# Substitutions in a nanobody directed at MoaE

The target is molybdenum cofactor biosynthesis protein MoaE from Methanococcales.

Target sequence: MKVYSNYQEFKDTVERLIDKYKGEMGCYVSITGYVRNYDIVDGKKVPSEGIVVNDMSKEIENILEDALERFDIIDVVVYHNIGCLKVGDIITSIYVFARHRKEAFLACQYIIDEIKKYH

Starting nanobody, numbered sequentially: EVQLVESGGGLVQPGGSLTLSCAASGSTSTIAGMAWYRQAPGKKRELVAGITVQGVPTYMDSVKGRFTISRDNAKNSVYLQMNSLRAEDTAVYYCAATTRYMGQQDYWGQGTLVTVSS

Predicted structure:
């Protein structure tokens, strides 16, 4: 299971994977996105009071499977928060485990870019 | 373009109930989620409840168990059933909608006043 909508289960899984890949991984790369109190609309900063996040767990699973095929990475897990989120809430958190940092960064960027196509 | 019109606000006693309605018109097929916000005098506007395109509701902690959000896709409408109302629920309630599958609210209604007072 690679996509989690429960944050505690996600955090517990990340800790287990860090231990599991000890010795094999050279690094992990992570990004955690938060709801900001502003948005950028037509290049202009406007106030924001929250966002709606629809369930795209299946789409994210497909993106992760594709990333595992495209990049020489060990594993990847994603937290996908769903619902109407407030300012400061975590939207998404991604951990990419790899032998080398270049593939970790490339895969992480690919995954974020693919998820953002739904944004 | 989407237009949102709220209705159903009014004066109610503590412990009472109200149903707010939000009717969407215009390019309603582009709506990917809807929510209710409220703003009390001197306070910033805050999320009360929202509903995803899949029908998943979200509630702020102080209204859980008292408020229920629902939608009627045939009428392009979202509703907020407010039960066990308290004085601190007094606010202008705003309907909002997003056209993004993951995104901020793009459209806002004019607001409807709810007053909870003896």
């Amino acid at each position: 299971m690679k996509v989690y909508s429960n944050y505690q289960e996600f955090k517990d899984t990340v800790e287990r994977l860090i231990d599991k890949y000890k010795g094999e991984m050279g690094c992990y790369v992570s990004i955690t996105g938060y709801v900001r109190n502003y948005d950028i609309v037509d290049g202009k900063k406007v106030p924001s009071e929250g966002i709606v996040v629809n369930d795209m767990s299946k789409e994210i699973e497909n993106i992760l499977e594709d990333a595992l095929e495209r990049f020489d990475i060990i594993d990847v897990v994603v937290y996908h928060n769903i619902g109407c989120l407030k300012v400061g809430d975590i939207i998404t958190s991604i951990y990419v485990f790899a032998r080398h940092r270049k593939e970790a960064f490339l895969a992480c960027q690919y995954i974020i870019d693919e998820i953002k196509k739904y944004h | 373009e989407v237009q949102l019109v709220e209705s159903g606000g009014g004066l109610v006693q503590p412990g009472g109930s109200l149903t707010l309605s939000c009717a969407a018109s215009g390019s309603t097929s582009t709506i990917a989620g809807m929510a209710w916000y409220r703003q009390a005098p001197g306070k910033k506007r805050e999320l009360v409840a929202g509903i995803t395109v899949q029908g998943v509701p979200t509630y702020m902690d102080s209204v859980k168990g008292r408020f229920t959000i629902s939608r009627d896709n045939a009428k392009n409408s979202v509703y907020l059933q407010m039960n066990s109302l308290r004085a601190e629920d007094t606010a202008v309630y705003y309907c909002a909608a997003t056209t993004r599958y993951m995104g901020q609210q793009d459209y806002w209604g004019q607001g409807t006043l709810v007053t909870v007072s003896s």

All structures and binding effects are computed rather than measured, and may be mistaken.

## T98V

The binder's Thr98, in CDR3, rests against target Val52. With valine here, predicted binding is judged worse than that of the starting design, which remains the baseline. The mutant cannot be placed confidently on the target, so contacts offer no explanation for the cost of exchanging a hydroxyl for a methyl.

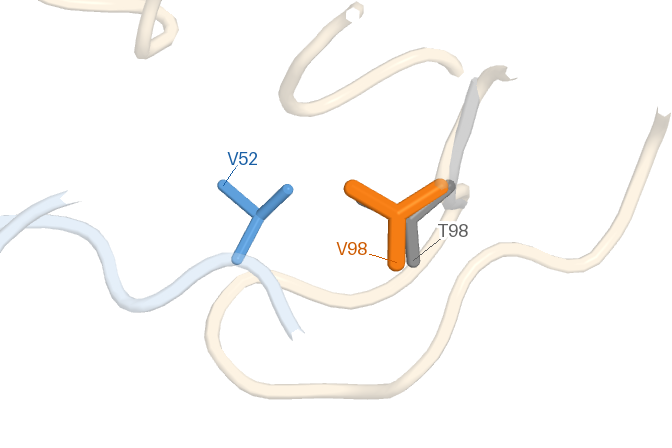
T98V beside target Val52, with the old side chain gray, the new one orange and the target blue. In every panel, a dashed line is a polar contact in that particular model; the text goes by what most predictions agree on, which may be fewer bonds.

## Q105F

Gln105 in CDR3 only grazes target Gly50 and Val52. In the model, Q105F renders the binder stickier, and the mutant becomes the baseline. The ring lightly meets target Ile51, Val52 and Cys84, while binder Thr52 loses contact with target Asn54. This nonpolar patch probably suits phenylalanine better than an amide.

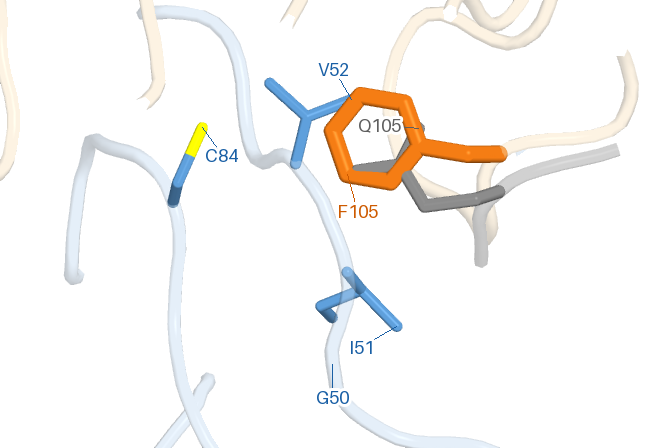
Q105F with target Gly50, Ile51, Val52 and Cys84.

## G103N

Gly103 in CDR3 shares a backbone hydrogen bond with target Val52. The G103N mutant's engagement with the target is predicted to fade, so glycine stays. That bond survives, but binder Arg100 loses its salt bridge to target Asp39, and binder Tyr101 its backbone pairing with target Asn54, suggesting that the loop shifts.

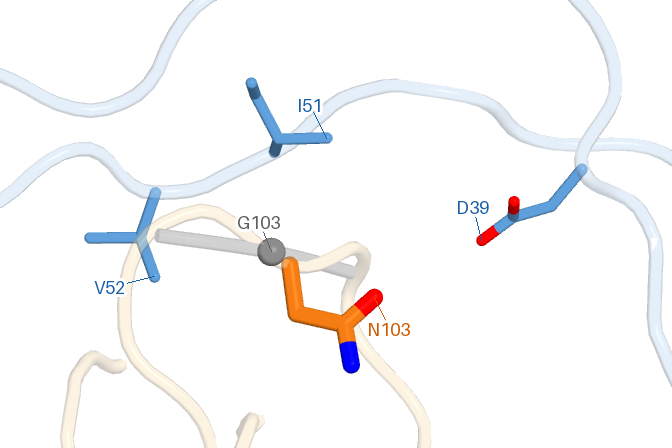
G103N with target Asp39, Ile51 and Val52.

## T52H

The binder's Thr52, in CDR2, lies against target Gly83. As far as predicted binding goes, T52H is detrimental and is set aside. Histidine adds contacts with target Val52, Val53 and Asn54, hydrogen bonding to the last. However, the backbones of binder Ala32 and Val53 lose their bonds to that asparagine, which may outweigh the gain.

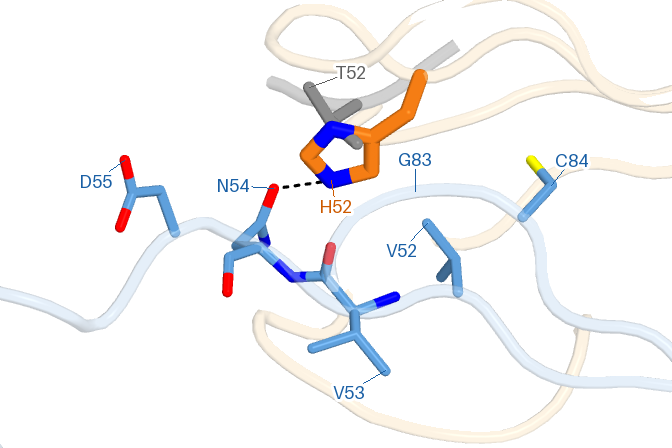
T52H with target Val52 to Asp55, Gly83 and Cys84.

## R100S

Arg100 in CDR3 forms a salt bridge with target Asp39. Against the baseline, the R100S mutant's computed binding is judged about equivalent, and arginine is retained. Serine only brushes target Asn54, while binder Tyr37 gains a hydrogen bond to the backbone of target Glu49. The bridge appears either to contribute little or to be compensated.

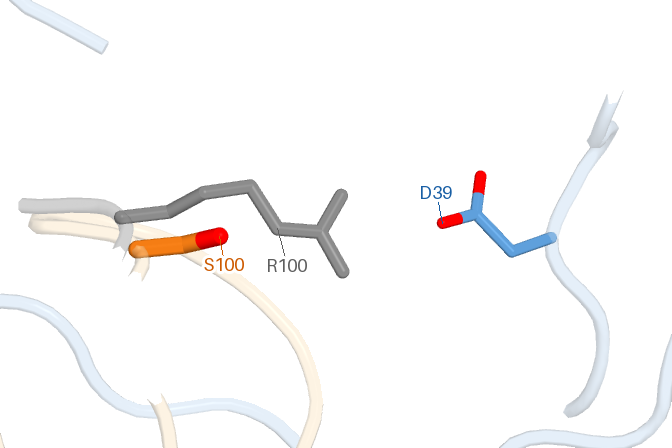
R100S with target Asp39.

## T98W

Tryptophan replaces binder Thr98, which contacts target Val52. In the prediction, T98W renders the binder far less sticky, and it is dropped. No reliable bound arrangement emerges, plausibly because the indole is too large for the space beside the target strand.

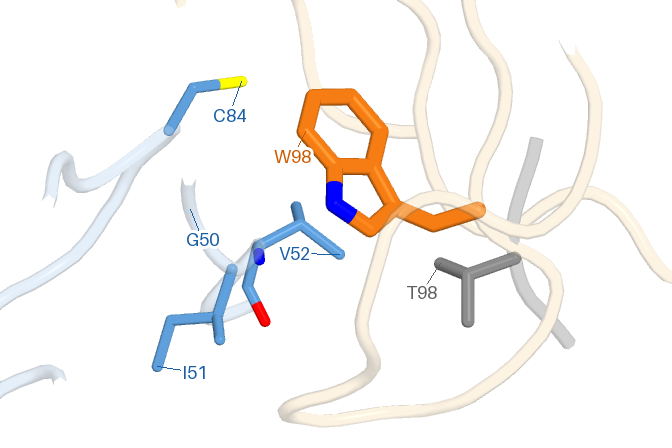
T98W with target Gly50, Ile51, Val52 and Cys84.

## G33L

Gly33 in CDR1 makes marginal contact with target Val52. The G33L mutant's engagement is expected to fade sharply, leaving the baseline unchanged. Its placement is uncertain, but a leucine side chain may obstruct the close approach that glycine allows.

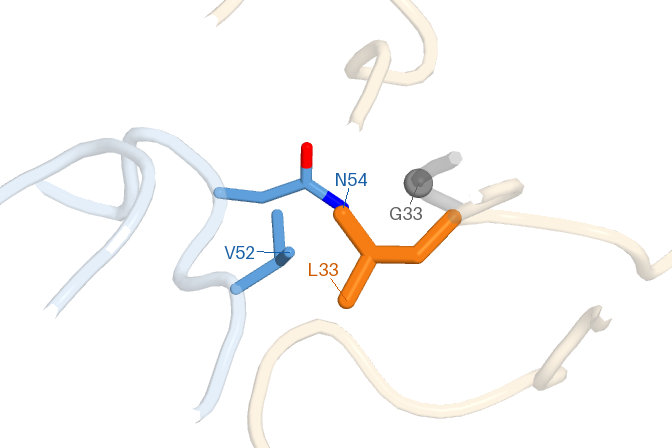
G33L with target Val52 and Asn54.

## G103Y

Tyrosine replaces binder Gly103, the backbone partner of target Val52. For modelled binding, G103Y is roughly neutral and is not adopted. The backbone pairing disappears, along with the bonds from binder Ala32 and Val53 to target Asn54 and the contact of binder Leu47 with target Cys84. In apparent compensation, the ring meets target Val41, binder Tyr101 reaches target Val52 and Val53, and binder Tyr37 bonds to target Glu49.

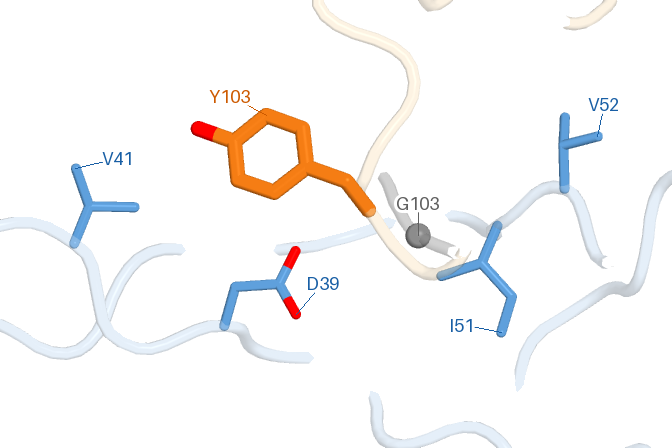
G103Y with target Asp39, Val41, Ile51 and Val52.

## M102I

Met102 in CDR3 sits against target Val53 and His119. Compared with the baseline, the M102I mutant's predicted binding is judged better, and the substitution is carried forward. Isoleucine keeps both contacts and adds target Met56, while binder Tyr37 bonds to the backbone of target Glu49. A branched, less flexible side chain may fill this largely hydrophobic site at a lower entropic cost.

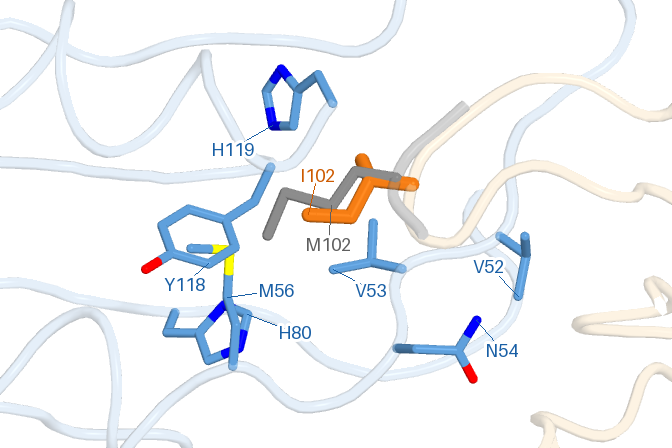
M102I amid target residues including Val53, Met56 and His119.

## Q104R

Gln104 in CDR3 touches target Asp39 and hydrogen bonds to target Ser48. As computed, Q104R renders the binder stickier, and it joins the baseline. Arginine gives up the serine bond and forms a salt bridge with Asp39, so charge complementarity is the likely source of the gain.

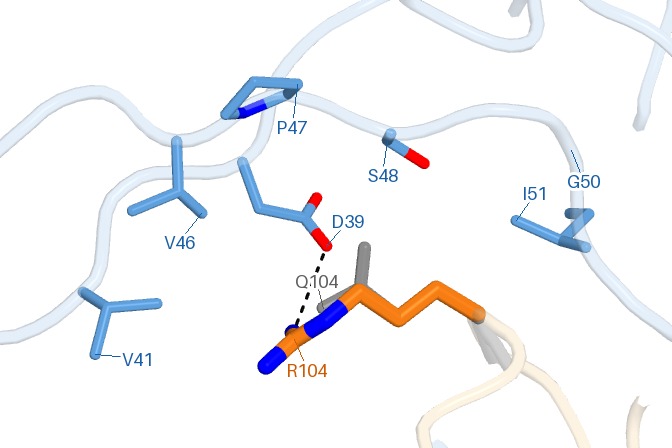
Q104R amid target residues including Asp39, Val41 and Ser48.

## Y101V

Tyr101 in CDR3 lies against target Asn54 and Asp55 and hydrogen bonds to both. The Y101V mutant's engagement is predicted to weaken greatly, so tyrosine stays. Valine preserves the backbone bonds to Asn54 and touches target Met56, but loses the original packing and the bond to the Asp55 backbone. Main-chain bonding alone therefore seems insufficient here.

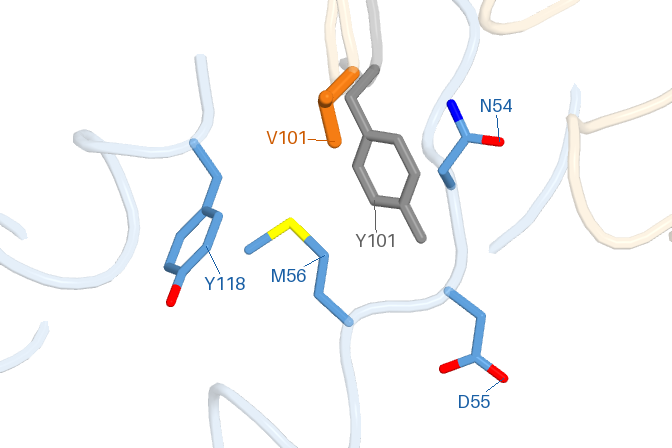
Y101V with target Asn54, Asp55, Met56 and Tyr118.

## G103Y alongside Ile102 and Arg104

Binder Gly103, now between two substituted neighbours, still pairs with target Val52. As far as predicted binding goes, G103Y is detrimental in this setting and is discarded. The pairing is again lost, as are the bonds from binder Ala32 and Val53 to target Asn54. Binder Leu47 and Tyr101 gain contacts, but the new ring only skims target Val41 and its surroundings, perhaps leaving too little compensation.

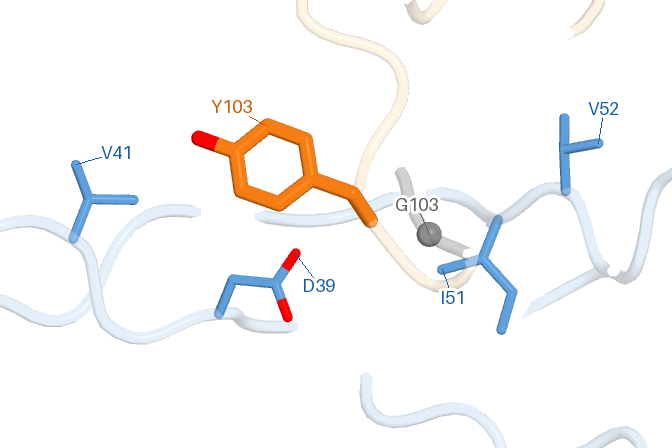
G103Y with target Asp39, Val41, Ile51 and Val52.

## I102Y

Binder Ile102 nestles against target Val53, Met56 and His119. The I102Y mutant's computed binding is judged worse than the baseline's, and isoleucine is kept. Tyrosine retains these contacts and extends to target Ile51 and Ile91, but binder Tyr101 trades its packing against target Asp55 for Met56. The larger ring may gain its contacts at its neighbour's expense.

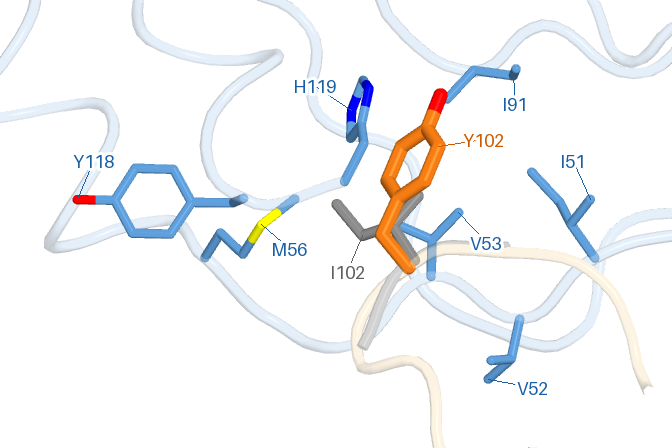
I102Y amid target residues including Ile51, Val53, Met56, Ile91 and His119.

## G33V

Valine replaces binder Gly33, which lies just within reach of target Val52. In the model, G33V renders the binder much less sticky, and glycine remains. As with leucine, no dependable complex is obtained, suggesting that even a shorter branched side chain lacks room.

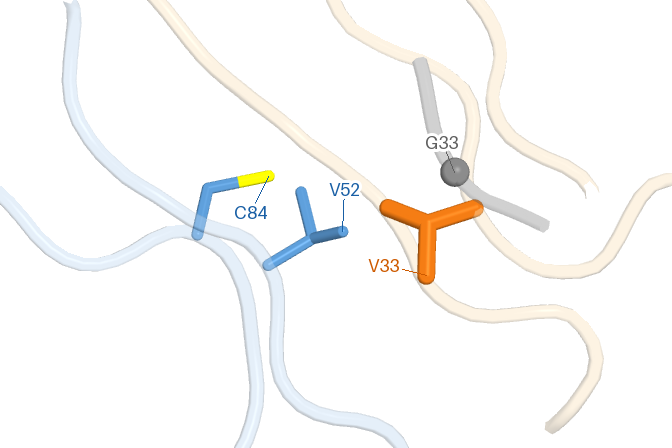
G33V with target Val52 and Cys84.

## T98A

Alanine replaces binder Thr98, which leans on target Val52. The mutant's engagement is predicted to intensify, making it the baseline. Alanine keeps the contact, and binder Thr52 now also meets that valine. Binder Phe105 gains a backbone hydrogen bond with target Gly50 and binder Arg104 touches target Ser48, although binder Val53 loses its packing against target Asn54. Given the valine and tryptophan results, a smaller residue probably lets CDR3 settle closer.

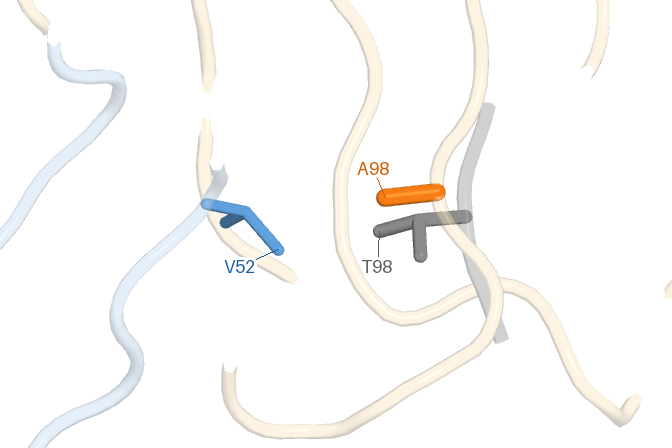
T98A with target Val52.

## G103W

Tryptophan replaces binder Gly103, whose backbone bonds to target Val52. For predicted binding, G103W is strongly detrimental and is not kept. The bond persists and binder Gln54 gains contact with target Asn54, while binder Tyr101 stops packing against target Asp55. These modest changes do not explain so large a loss.

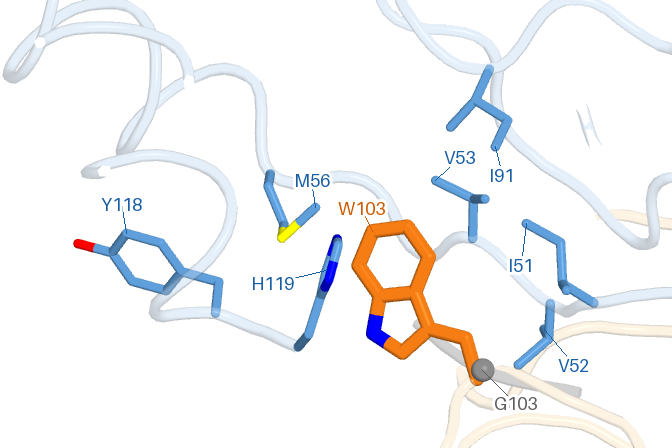
G103W amid target residues including Ile51, Val52, Met56 and His119.

## G103V

Valine replaces binder Gly103 opposite target Val52, its hydrogen-bonding partner. The mutant's modelled binding is judged far worse, and the baseline stands. Valine keeps the bond and touches target Ile51, but the backbones of binder Val53 and Tyr101 lose their bonds to target Asn54. Branching close to the main chain may disfavor a loop shape that glycine adopts easily.

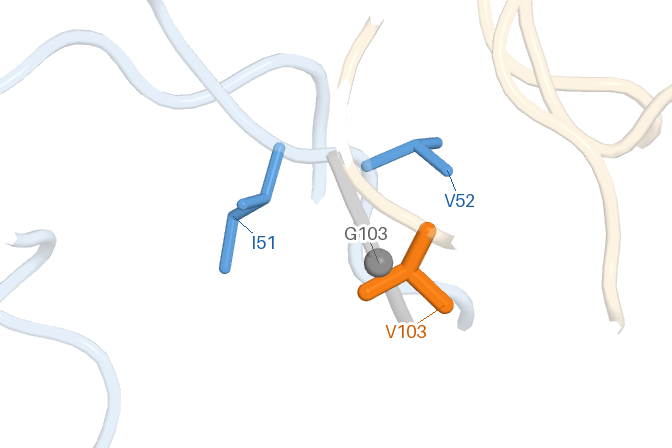
G103V with target Ile51 and Val52.

## T98A+M102I+Q104R+Q105F

The best design combines these four CDR3 substitutions. It is predicted to bind far better than the starting nanobody, with a confidently modelled interface.

Final sequence: EVQLVESGGGLVQPGGSLTLSCAASGSTSTIAGMAWYRQAPGKKRELVAGITVQGVPTYMDSVKGRFTISRDNAKNSVYLQMNSLRAEDTAVYYCAAATRYIGRFDYWGQGTLVTVSS

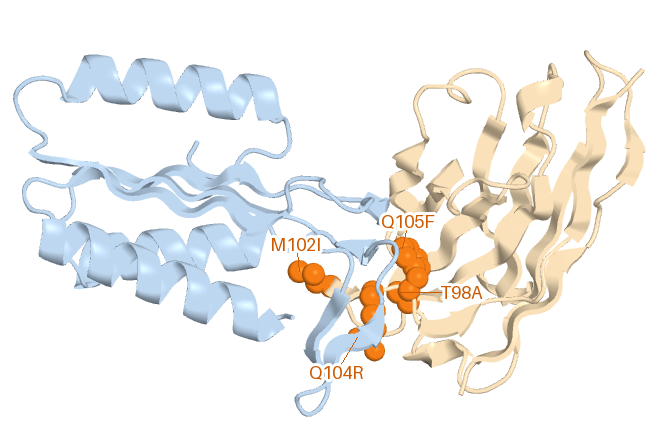
The final complex, with the target pale blue, the binder pale orange and the side chains of T98A+M102I+Q104R+Q105F as orange spheres.

## What MoaE wants from a binder

The predictions favor a CDR3 that runs along target Gly50 to Asn54, paired through the backbones of binder Tyr101, Gly103 and Phe105. Binder Ala32 and Val53 also hold target Asn54, while binder Tyr37 and Arg45 engage target Glu49, and binder Leu47 and Thr58 cover target Cys84.

Among the binder side chains tested, the models prefer a small alanine at 98, tyrosine at 101 for packing and hydrogen bonding, a compact hydrophobic isoleucine at 102, a positive arginine at 104 facing target Asp39, and a nonpolar phenylalanine at 105. The charge at binder position 100 appears dispensable.

The predictions disfavor larger residues at binder positions 33 and 98, histidine at 52, valine at 101 and tyrosine at 102. Nothing tried improves on glycine at 103, where tyrosine is tolerated in only one background. Added contacts generally bring no predicted benefit when they cost the hydrogen bonds between the binder's backbone and target Asn54.